# Designing a minibinder for diphthamide biosynthesis protein 3

The target is eukaryotic diphthamide biosynthesis protein 3.

Target sequence: MSYDEVEIEDMQWNEDLKAFTYSCPCGDLFQITLEELKAGEDIAHCPSCTLYISVIYDPADFQDTEPKPPDIVPPMEPPTAVA

Starting binder sequence: SNEDALIRRILMEIIREGRRMLENGEVKEEDLYEVLAAKVDEKMGGKVDLKRAIKQAKAIAEEEEDERMRRVIKIAIKAARRVRIKMILEKANN

Backbone model:
Amino acid sequence: MSYDEVEIEDMQWNEDLKAFTYSCPCGDLFQITLEELKAGEDIAHCPSCTLYISVIYDPADFQDTEPKPPDIVPPMEPPTAVA
Amino acid sequence: SNEDALIRRILMEIIREGRRMLENGEVKEEDLYEVLAAKVDEKMGGKVDLKRAIKQAKAIAEEEEDERMRRVIKIAIKAARRVRIKMILEKANN
Repeated sequence: MSYDEVEIEDMQWNEDLKAFTYSCPCGDLFQITLEELKAGEDIAHCPSCTLYISVIYDPADFQDTEPKPPDIVPPMEPPTAVA
Repeated sequence: SNEDALIRRILMEIIREGRRMLENGEVKEEDLYEVLAAKVDEKMGGKVDLKRAIKQAKAIAEEEEDERMRRVIKIAIKAARRVRIKMILEKANN
């Protein structure tokens, strides 16, 4: 159904658009904005044609609050709670 | 390329340490992600191109035949992806 499935690390970040972009065969760019990613969208649309791609990413990467406890295992050294 | 060599060296250090921590019981597998993300952020963030680092890590994972090592490498890939996205978000927004 989609034109392609693209991993987000293969997309280009555009700071002016606040969006990840990827080349569309029509000559324009598929776009998915930061807002769309935070809302859980995974479709990047082309503004010039009807093509779209599925964006593969981990939605947790765009969450503000992640449950990243340092992990309950207090072995000895690895404090996973970095920061 | 000098950056590619540096990336590979740092990646392998992170991957080997992650595997060692799992095997010694210092970290559970579900928590390795956060540990590796912290190491990637510290050792690679702002120092090398994380997009290239992720690409190299994928290639290393394809060549790796040891199942446990491959799992660690895949977790490191996820960690590097998250770090890259966090850096983008910090620049894009504040």

Every structure and binding outcome here comes from computation, not measurement.

## 1. Binder positions 33 and 86

Is the variant with Tyr33 to Thr and Lys86 to Gln predicted to bind worse than our template, the starting design? No, it is about equivalent. Tyr33, in helix 2, only grazes target Asp61, and neither new residue makes a lasting contact. The binder shifts and its Arg82 forms a salt bridge with target Asp61, but the template stays.

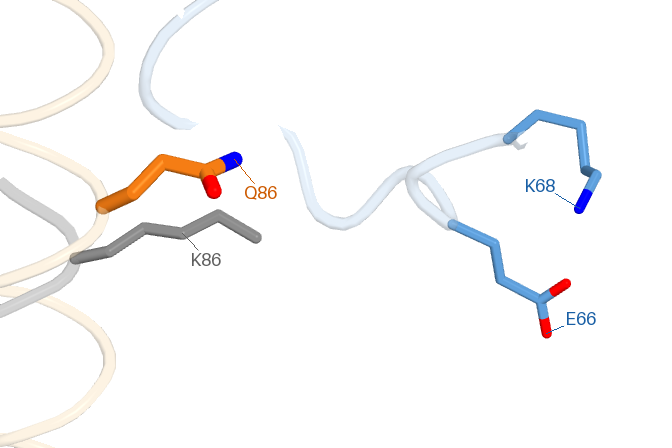
Lys86 to Gln near target Glu66 and Lys68, with the old side chain gray, the new one orange and target residues blue. Here and below, any dashes link polar atoms that lie close in one sampled model; the text follows the consensus of the predictions, so the two can differ.

## 2. Binder position 89

Is the Leu89 to Ile variant a stronger binder? Yes, it is predicted to be stronger, and becomes the template. Both side chains pack from helix 4 against target Leu34 and Phe62. Isoleucine branches nearer the backbone and may fit this hydrophobic patch better, though the contacts show no difference.

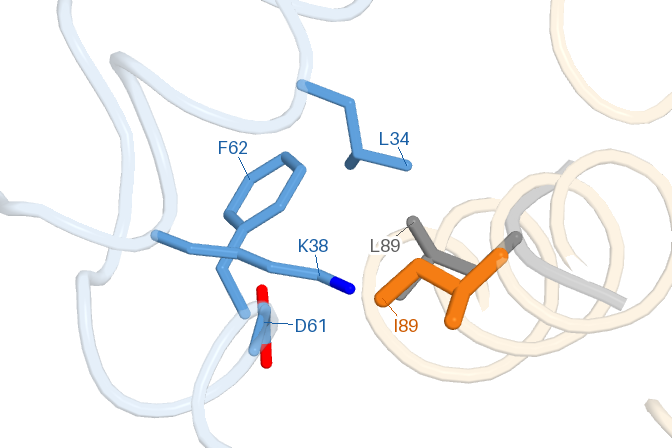
Leu89 to Ile with target Leu34, Lys38, Asp61 and Phe62.

## 3. Binder positions 38 and 93

What should Ala38 to Trp and Asn93 to Glu do to binding? They are expected to enhance it, and both carry forward. In helix 2, tryptophan packs on target Pro69, where alanine had no steady contact. In helix 4, glutamate turns a glancing contact with target Lys38 into a salt bridge.

The binder also moves, bringing its Asp31 against target Ile72 and its Lys51 off target Glu9 and Asp10. Either mutation, or both, could explain the gain.

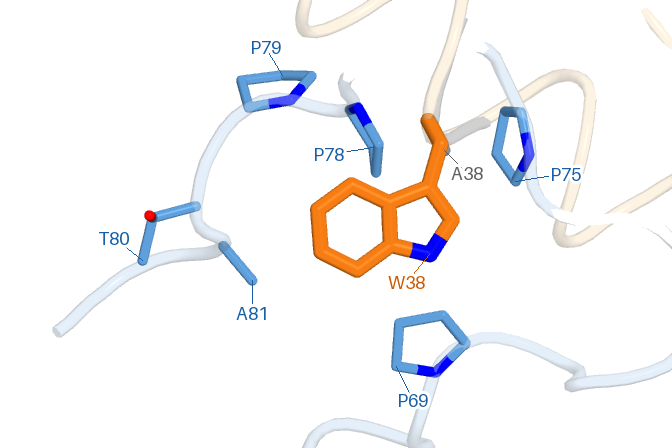
Ala38 to Trp, with the old binder laid onto the new pose, near target Pro69, Pro75 and Pro78.

## 4. Binder positions 38 and 58

Is the variant with Trp38 to Leu and Lys58 to His predicted to bind worse? Yes, far worse, and it cannot be placed reliably on the target. In the template, Trp38 packs on target Pro69, while Lys58 in helix 3 forms salt bridges with target Glu7, Glu9 and Asp10. Leucine lacks the aromatic face and histidine is mostly uncharged, so either loss could matter.

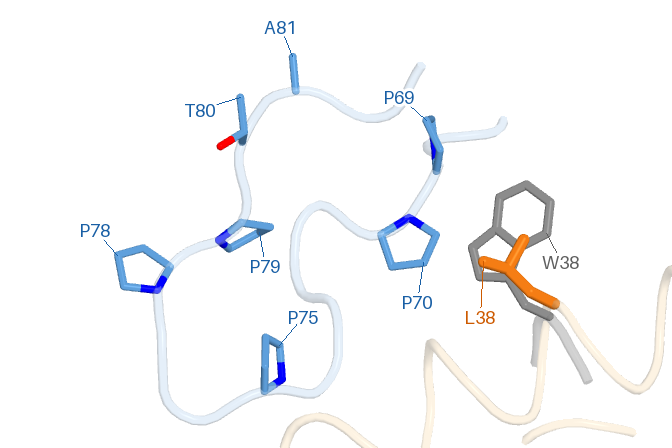
Trp38 to Leu near target Pro69, Pro70 and Pro75.

## 5. Binder positions 42 and 84

Do Glu42 to Met and Arg84 to Tyr make a stronger binder? Yes, stronger by prediction, and this becomes the template. Position 42, in helix 2, has no steady contact either way. In helix 4, Arg84 brushes target Ile8, Glu9, Met11, Trp13 and Phe20, while tyrosine brushes only Glu9 and Phe20.

The benefit may be indirect, and neither mutation can claim it alone. Binder Glu34 and Lys51 gain hydrogen bonds to the backbone of target Lys68 and Met11, respectively. Binder Ile85 gains packing on target Ile8, while binder Asp31 leaves target Ile72.

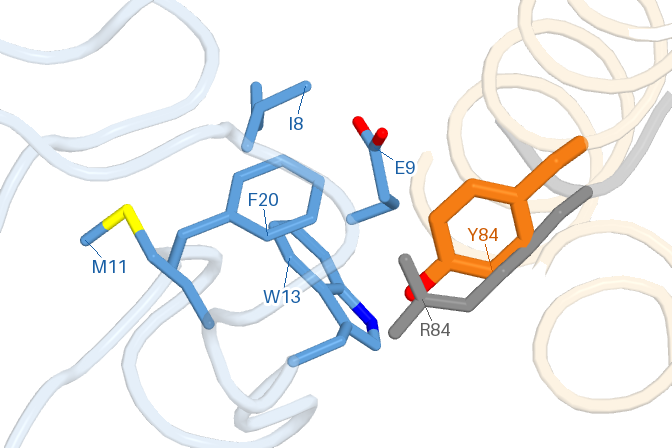
Arg84 to Tyr with target Ile8, Glu9, Met11, Trp13 and Phe20.

## 6. Binder position 54

What is the expected effect of Ile54 to Glu? It should greatly diminish binding, and no trustworthy placement emerges. Ile54 packs from helix 3 against target Glu9. Glutamate probably spoils that packing by putting one negative charge beside another.

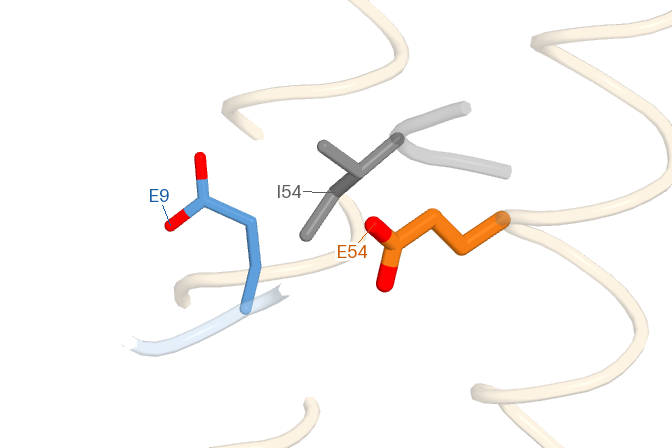
Ile54 to Glu beside target Glu9.

## 7. Binder position 9

Is the Arg9 to His variant predicted to bind worse? No, it is about equivalent, so the template stays. Neither side chain at this helix 1 position holds on to the target. Elsewhere, binder Lys91 gains packing on target Glu15 without apparent benefit.

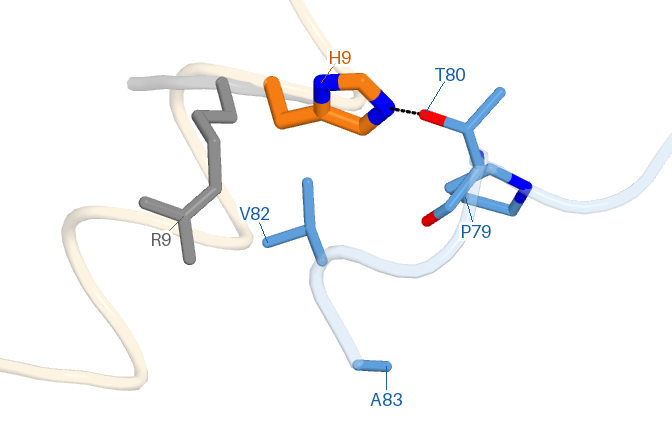
Arg9 to His with target Pro79, Thr80, Val82 and Ala83.

## 8. Binder position 82

Is the Arg82 to Asp variant a stronger binder? No, it is predicted to be far weaker. Arg82, in helix 4, lies against target Asp61. Aspartate puts a negative charge close to both that residue and target Asp58, making repulsion a likely cause.

The binder shifts, and its Glu34 and Ala37 lose their holds on target Lys68 and Pro67. Binder Trp38 gives up Lys68 and picks up target Pro74 and Pro75.

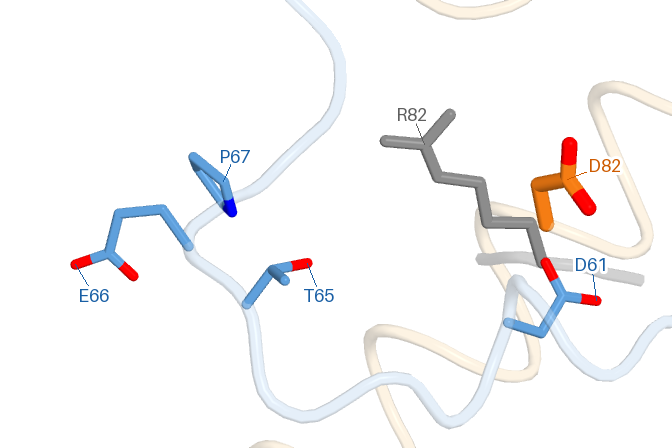
Arg82 to Asp with target Asp61, Thr65, Glu66 and Pro67.

## 9. Binder position 21

What should Met21 to Asp do to binding? It is expected to have little effect, and is not kept. Neither residue makes a steady target contact from helix 1, which may be why such a large chemical change passes unnoticed.

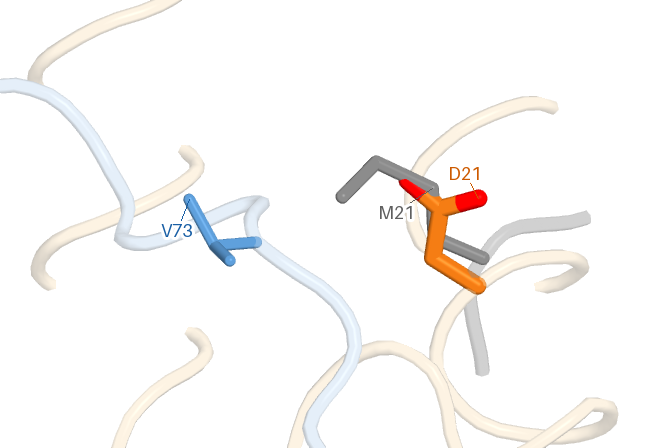
Met21 to Asp near target Val73.

## 10. Binder positions 38 and 91

Is the variant with Trp38 to Phe and Lys91 to Met predicted to bind worse? No, it is about level, and the template stays. Trp38 now covers target Pro67, Lys68, Pro69 and Pro70, and the smaller phenylalanine keeps all but Pro67. In helix 4, Lys91 skims target Glu15, while methionine skims that residue and target Lys18.

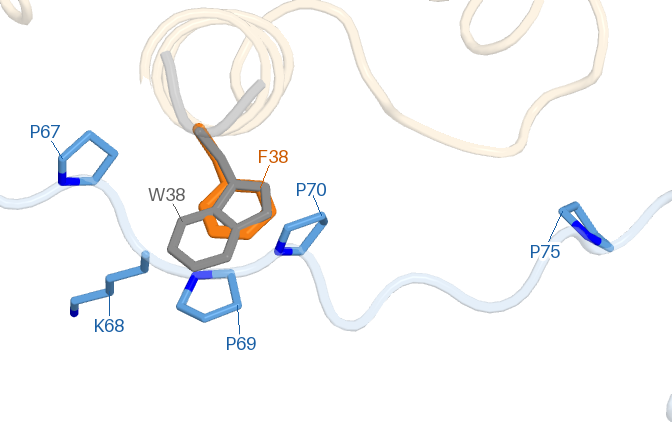
Trp38 to Phe with target Pro67, Lys68, Pro69, Pro70 and Pro75.

## 11. Binder position 43

Is the Lys43 to His variant a stronger binder? No, it is modelled to bind about as well, and is set aside. Although it shares helix 2 with Trp38, this position makes no lasting target contact with either side chain.

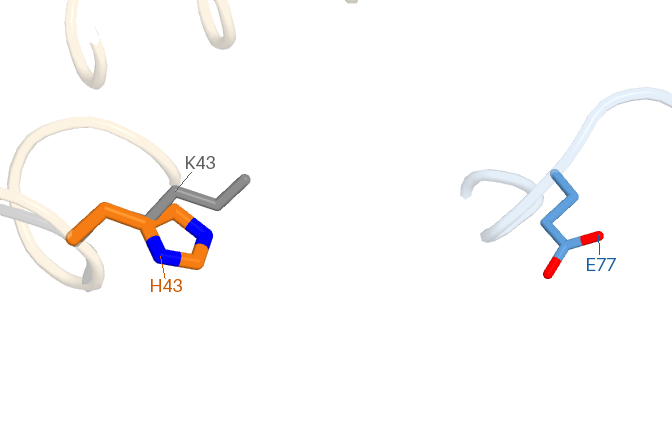
Lys43 to His near target Glu77.

## 12. Binder positions 6 and 26

What is the expected effect of Leu6 to Met and Glu26 to Ser? Essentially none, so neither is kept. Position 6 is in helix 1 and position 26 in a loop, and neither engages the target steadily before or after. Binder Met21 gains packing on target Pro75 to no evident advantage.

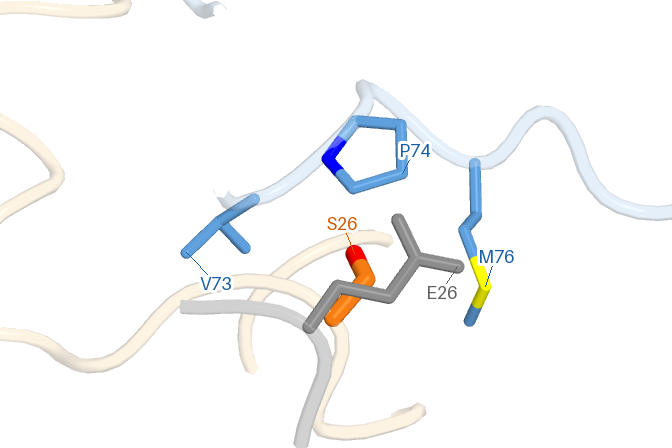
Glu26 to Ser with target Val73, Pro74 and Met76.

## 13. Binder positions 51 and 92

Is the variant with Lys51 to Ile and Ala92 to His predicted to bind worse? Yes, it is worse. Lys51, in helix 3, hydrogen-bonds to target Gln12 and the Met11 backbone, whereas isoleucine packs on target Glu9.

In helix 4, Ala92 packs on target Trp13 and makes a backbone hydrogen bond to target Lys18. Histidine packs on both and on target Leu34, but loses the bond. Binder Arg81 also gains packing on target Ile8. The added packing apparently does not compensate, though we cannot divide the cost between the mutations.

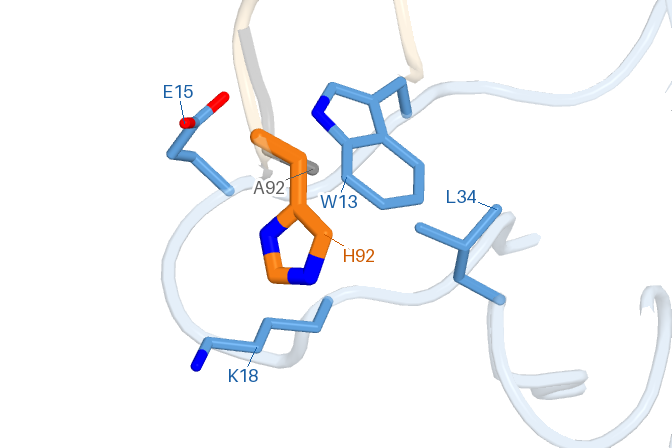
Ala92 to His with target Trp13, Glu15, Lys18 and Leu34.

## 14. Binder position 38

Does Trp38 to Phe alone make a stronger binder? No, it is predicted to bind about as well, and tryptophan stays. Phenylalanine again misses target Pro67 but covers Lys68, Pro69 and Pro70. Aromatic faces pack well against proline, and the smaller ring seems sufficient.

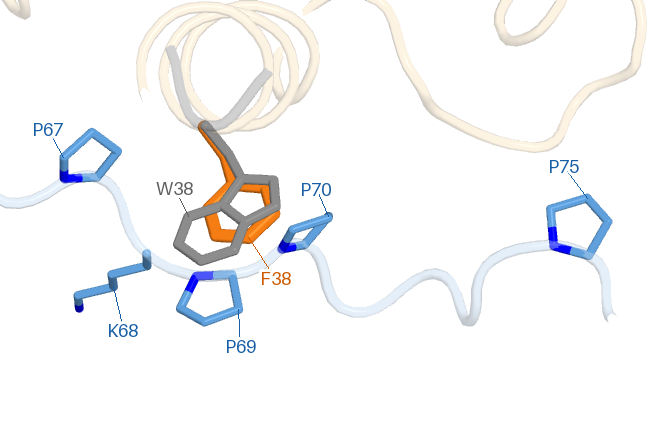
Trp38 to Phe beside target Pro67 through Pro70, and Pro75.

## 15. Binder position 51

What should Lys51 to Phe do to binding? It is expected to diminish it. Phenylalanine trades the hydrogen bonds to target Met11 and Gln12 for packing on target Asp10. Binder Ile85 loses target Ile8, while binder Lys58 and Arg81 gain salt bridges to target Asp10 and Asp61, respectively. A bulky nonpolar ring probably suits this polar, acidic stretch poorly.

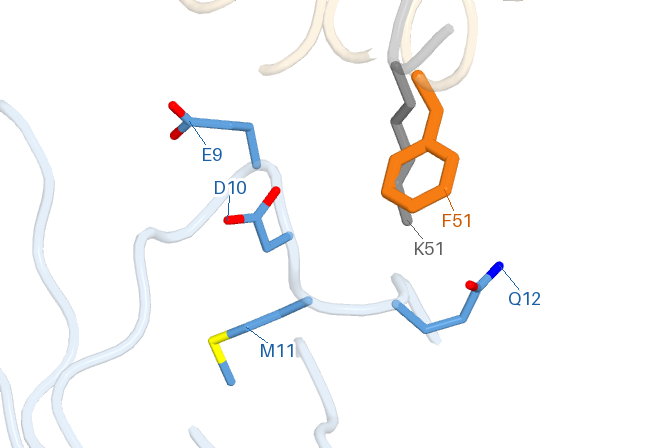
Lys51 to Phe with target Glu9, Asp10, Met11 and Gln12.

## 16. Binder positions 82 and 93

Is the variant with Arg82 to Leu and Glu93 to Asn predicted to bind worse? Yes, it is worse. Leucine still packs on target Asp61 but offers no positive charge, and asparagine gives up the salt bridge to target Lys38. The binder shifts, loosening helix 2 from target Pro67 and Lys68. Either lost charge could be responsible.

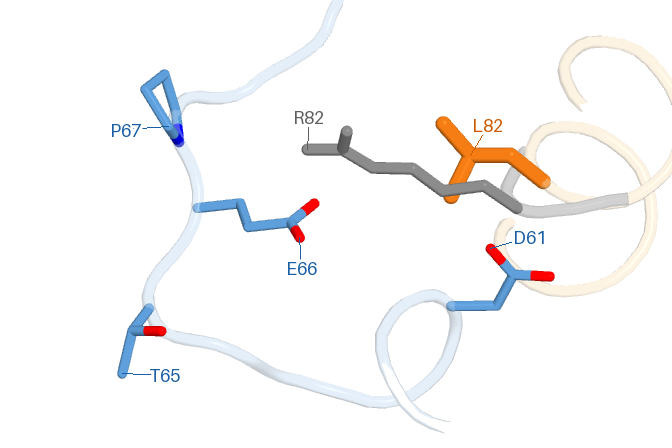
Arg82 to Leu with target Asp61, Thr65, Glu66 and Pro67.

## 17. Binder positions 38 and 89

Do Trp38 to Arg and Ile89 to Leu make a stronger binder? No, the prediction is weaker. Arginine finds no steady contact where tryptophan covered target Pro67 through Pro70. The binder moves, and its Glu34 and Ala37 lose that loop too. Leu89 still packs on target Leu34 and Phe62, but it undoes an earlier gain, so both mutations may contribute.

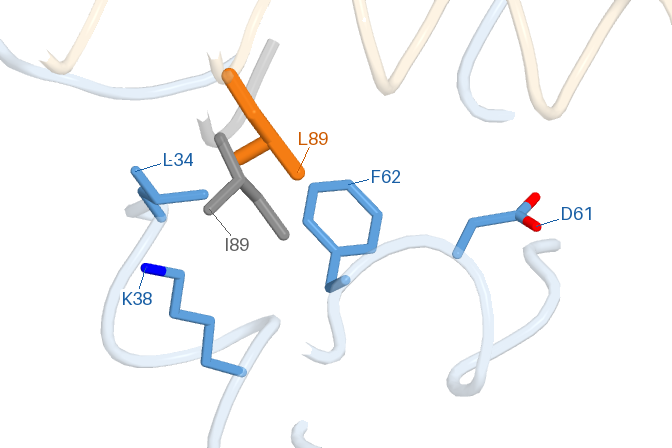
Ile89 to Leu with target Leu34, Lys38, Asp61 and Phe62.

## 18. Binder positions 38 and 51

What is the expected effect of Trp38 to Phe with Lys51 to Thr? Little or none, and the template stays. Phenylalanine keeps target Pro69 and Pro70. Threonine loses the hydrogen bonds to target Met11 and Gln12 and just grazes target Glu9. Those bonds therefore seem dispensable here, suggesting that phenylalanine's cost at position 51 owes more to its bulk or hydrophobicity.

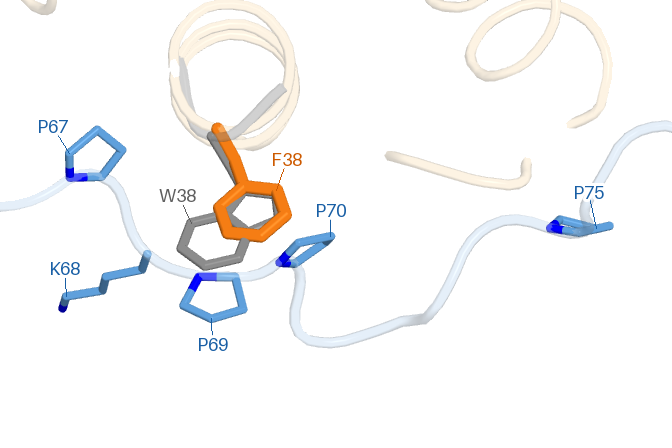
Trp38 to Phe near target Pro67, Lys68, Pro69, Pro70 and Pro75.

## 19. Binder position 34

Is the Glu34 to Arg variant predicted to bind worse? Yes, it is worse. Glu34, in helix 2, packs on target Lys68 and hydrogen-bonds to its backbone. Arginine does neither, perhaps because it cannot accept that bond and shares lysine's charge. As the binder shifts, its Ala37 loses target Pro67 and its Trp38 loses target Pro70.

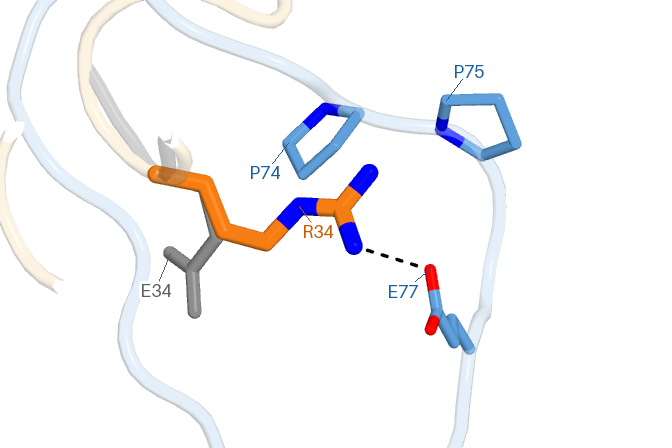
Glu34 to Arg, with the old binder laid onto the new pose, near target Pro74, Pro75 and Glu77.

## What this target wants

The best design is variant 5, carrying Ala38 to Trp, Glu42 to Met, Arg84 to Tyr, Leu89 to Ile and Asn93 to Glu. It is predicted to bind far better than the start, with a confidently modelled interface.

Final binder sequence: SNEDALIRRILMEIIREGRRMLENGEVKEEDLYEVLAWKVDMKMGGKVDLKRAIKQAKAIAEEEEDERMRRVIKIAIKAARRVYIKMIIEKAEN

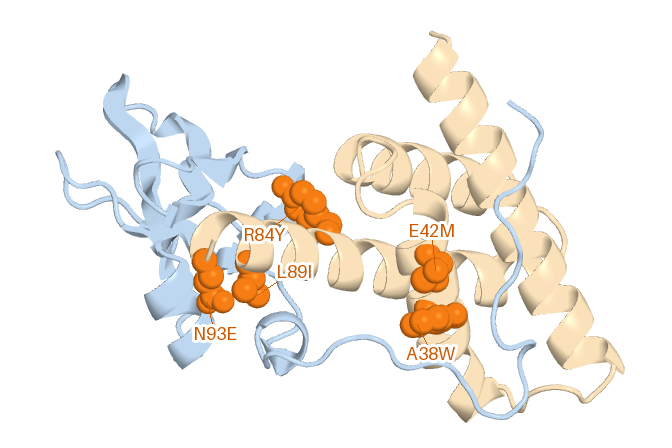
The final complex, with the target pale blue, the binder pale orange and side chains that differ from the start as orange spheres.

On helix 4, the predictions favor hydrophobic packing. Binder Ile85, Ile88, Ile89 and Ala92 cover target Ile8, Trp13, Phe20, Leu34 and Phe62, with isoleucine preferred to leucine at 89. Around them, binder Arg82 lies against target Asp61, and binder Glu93 pairs with target Lys38, though its benefit is never isolated.

At the target's acidic Glu7 and Glu9, the favored design supplies positive charge from binder Lys58 and Arg81, and nonpolar packing from binder Ile54. Nearby, position 51 accepts lysine or, alongside Phe38, threonine.

Along the target's proline-rich loop, the predictions favor an aromatic residue at binder position 38, either tryptophan or phenylalanine, and glutamate at 34 to hold target Lys68.

They most strongly disfavor acidic side chains at binder positions 54 and 82, and also count against arginine at 34 and phenylalanine at 51. Leucine or arginine at 38, isoleucine at 51, leucine at 82 and histidine at 58 or 92 deserve caution, although each appears only within a pair of mutations predicted to weaken binding.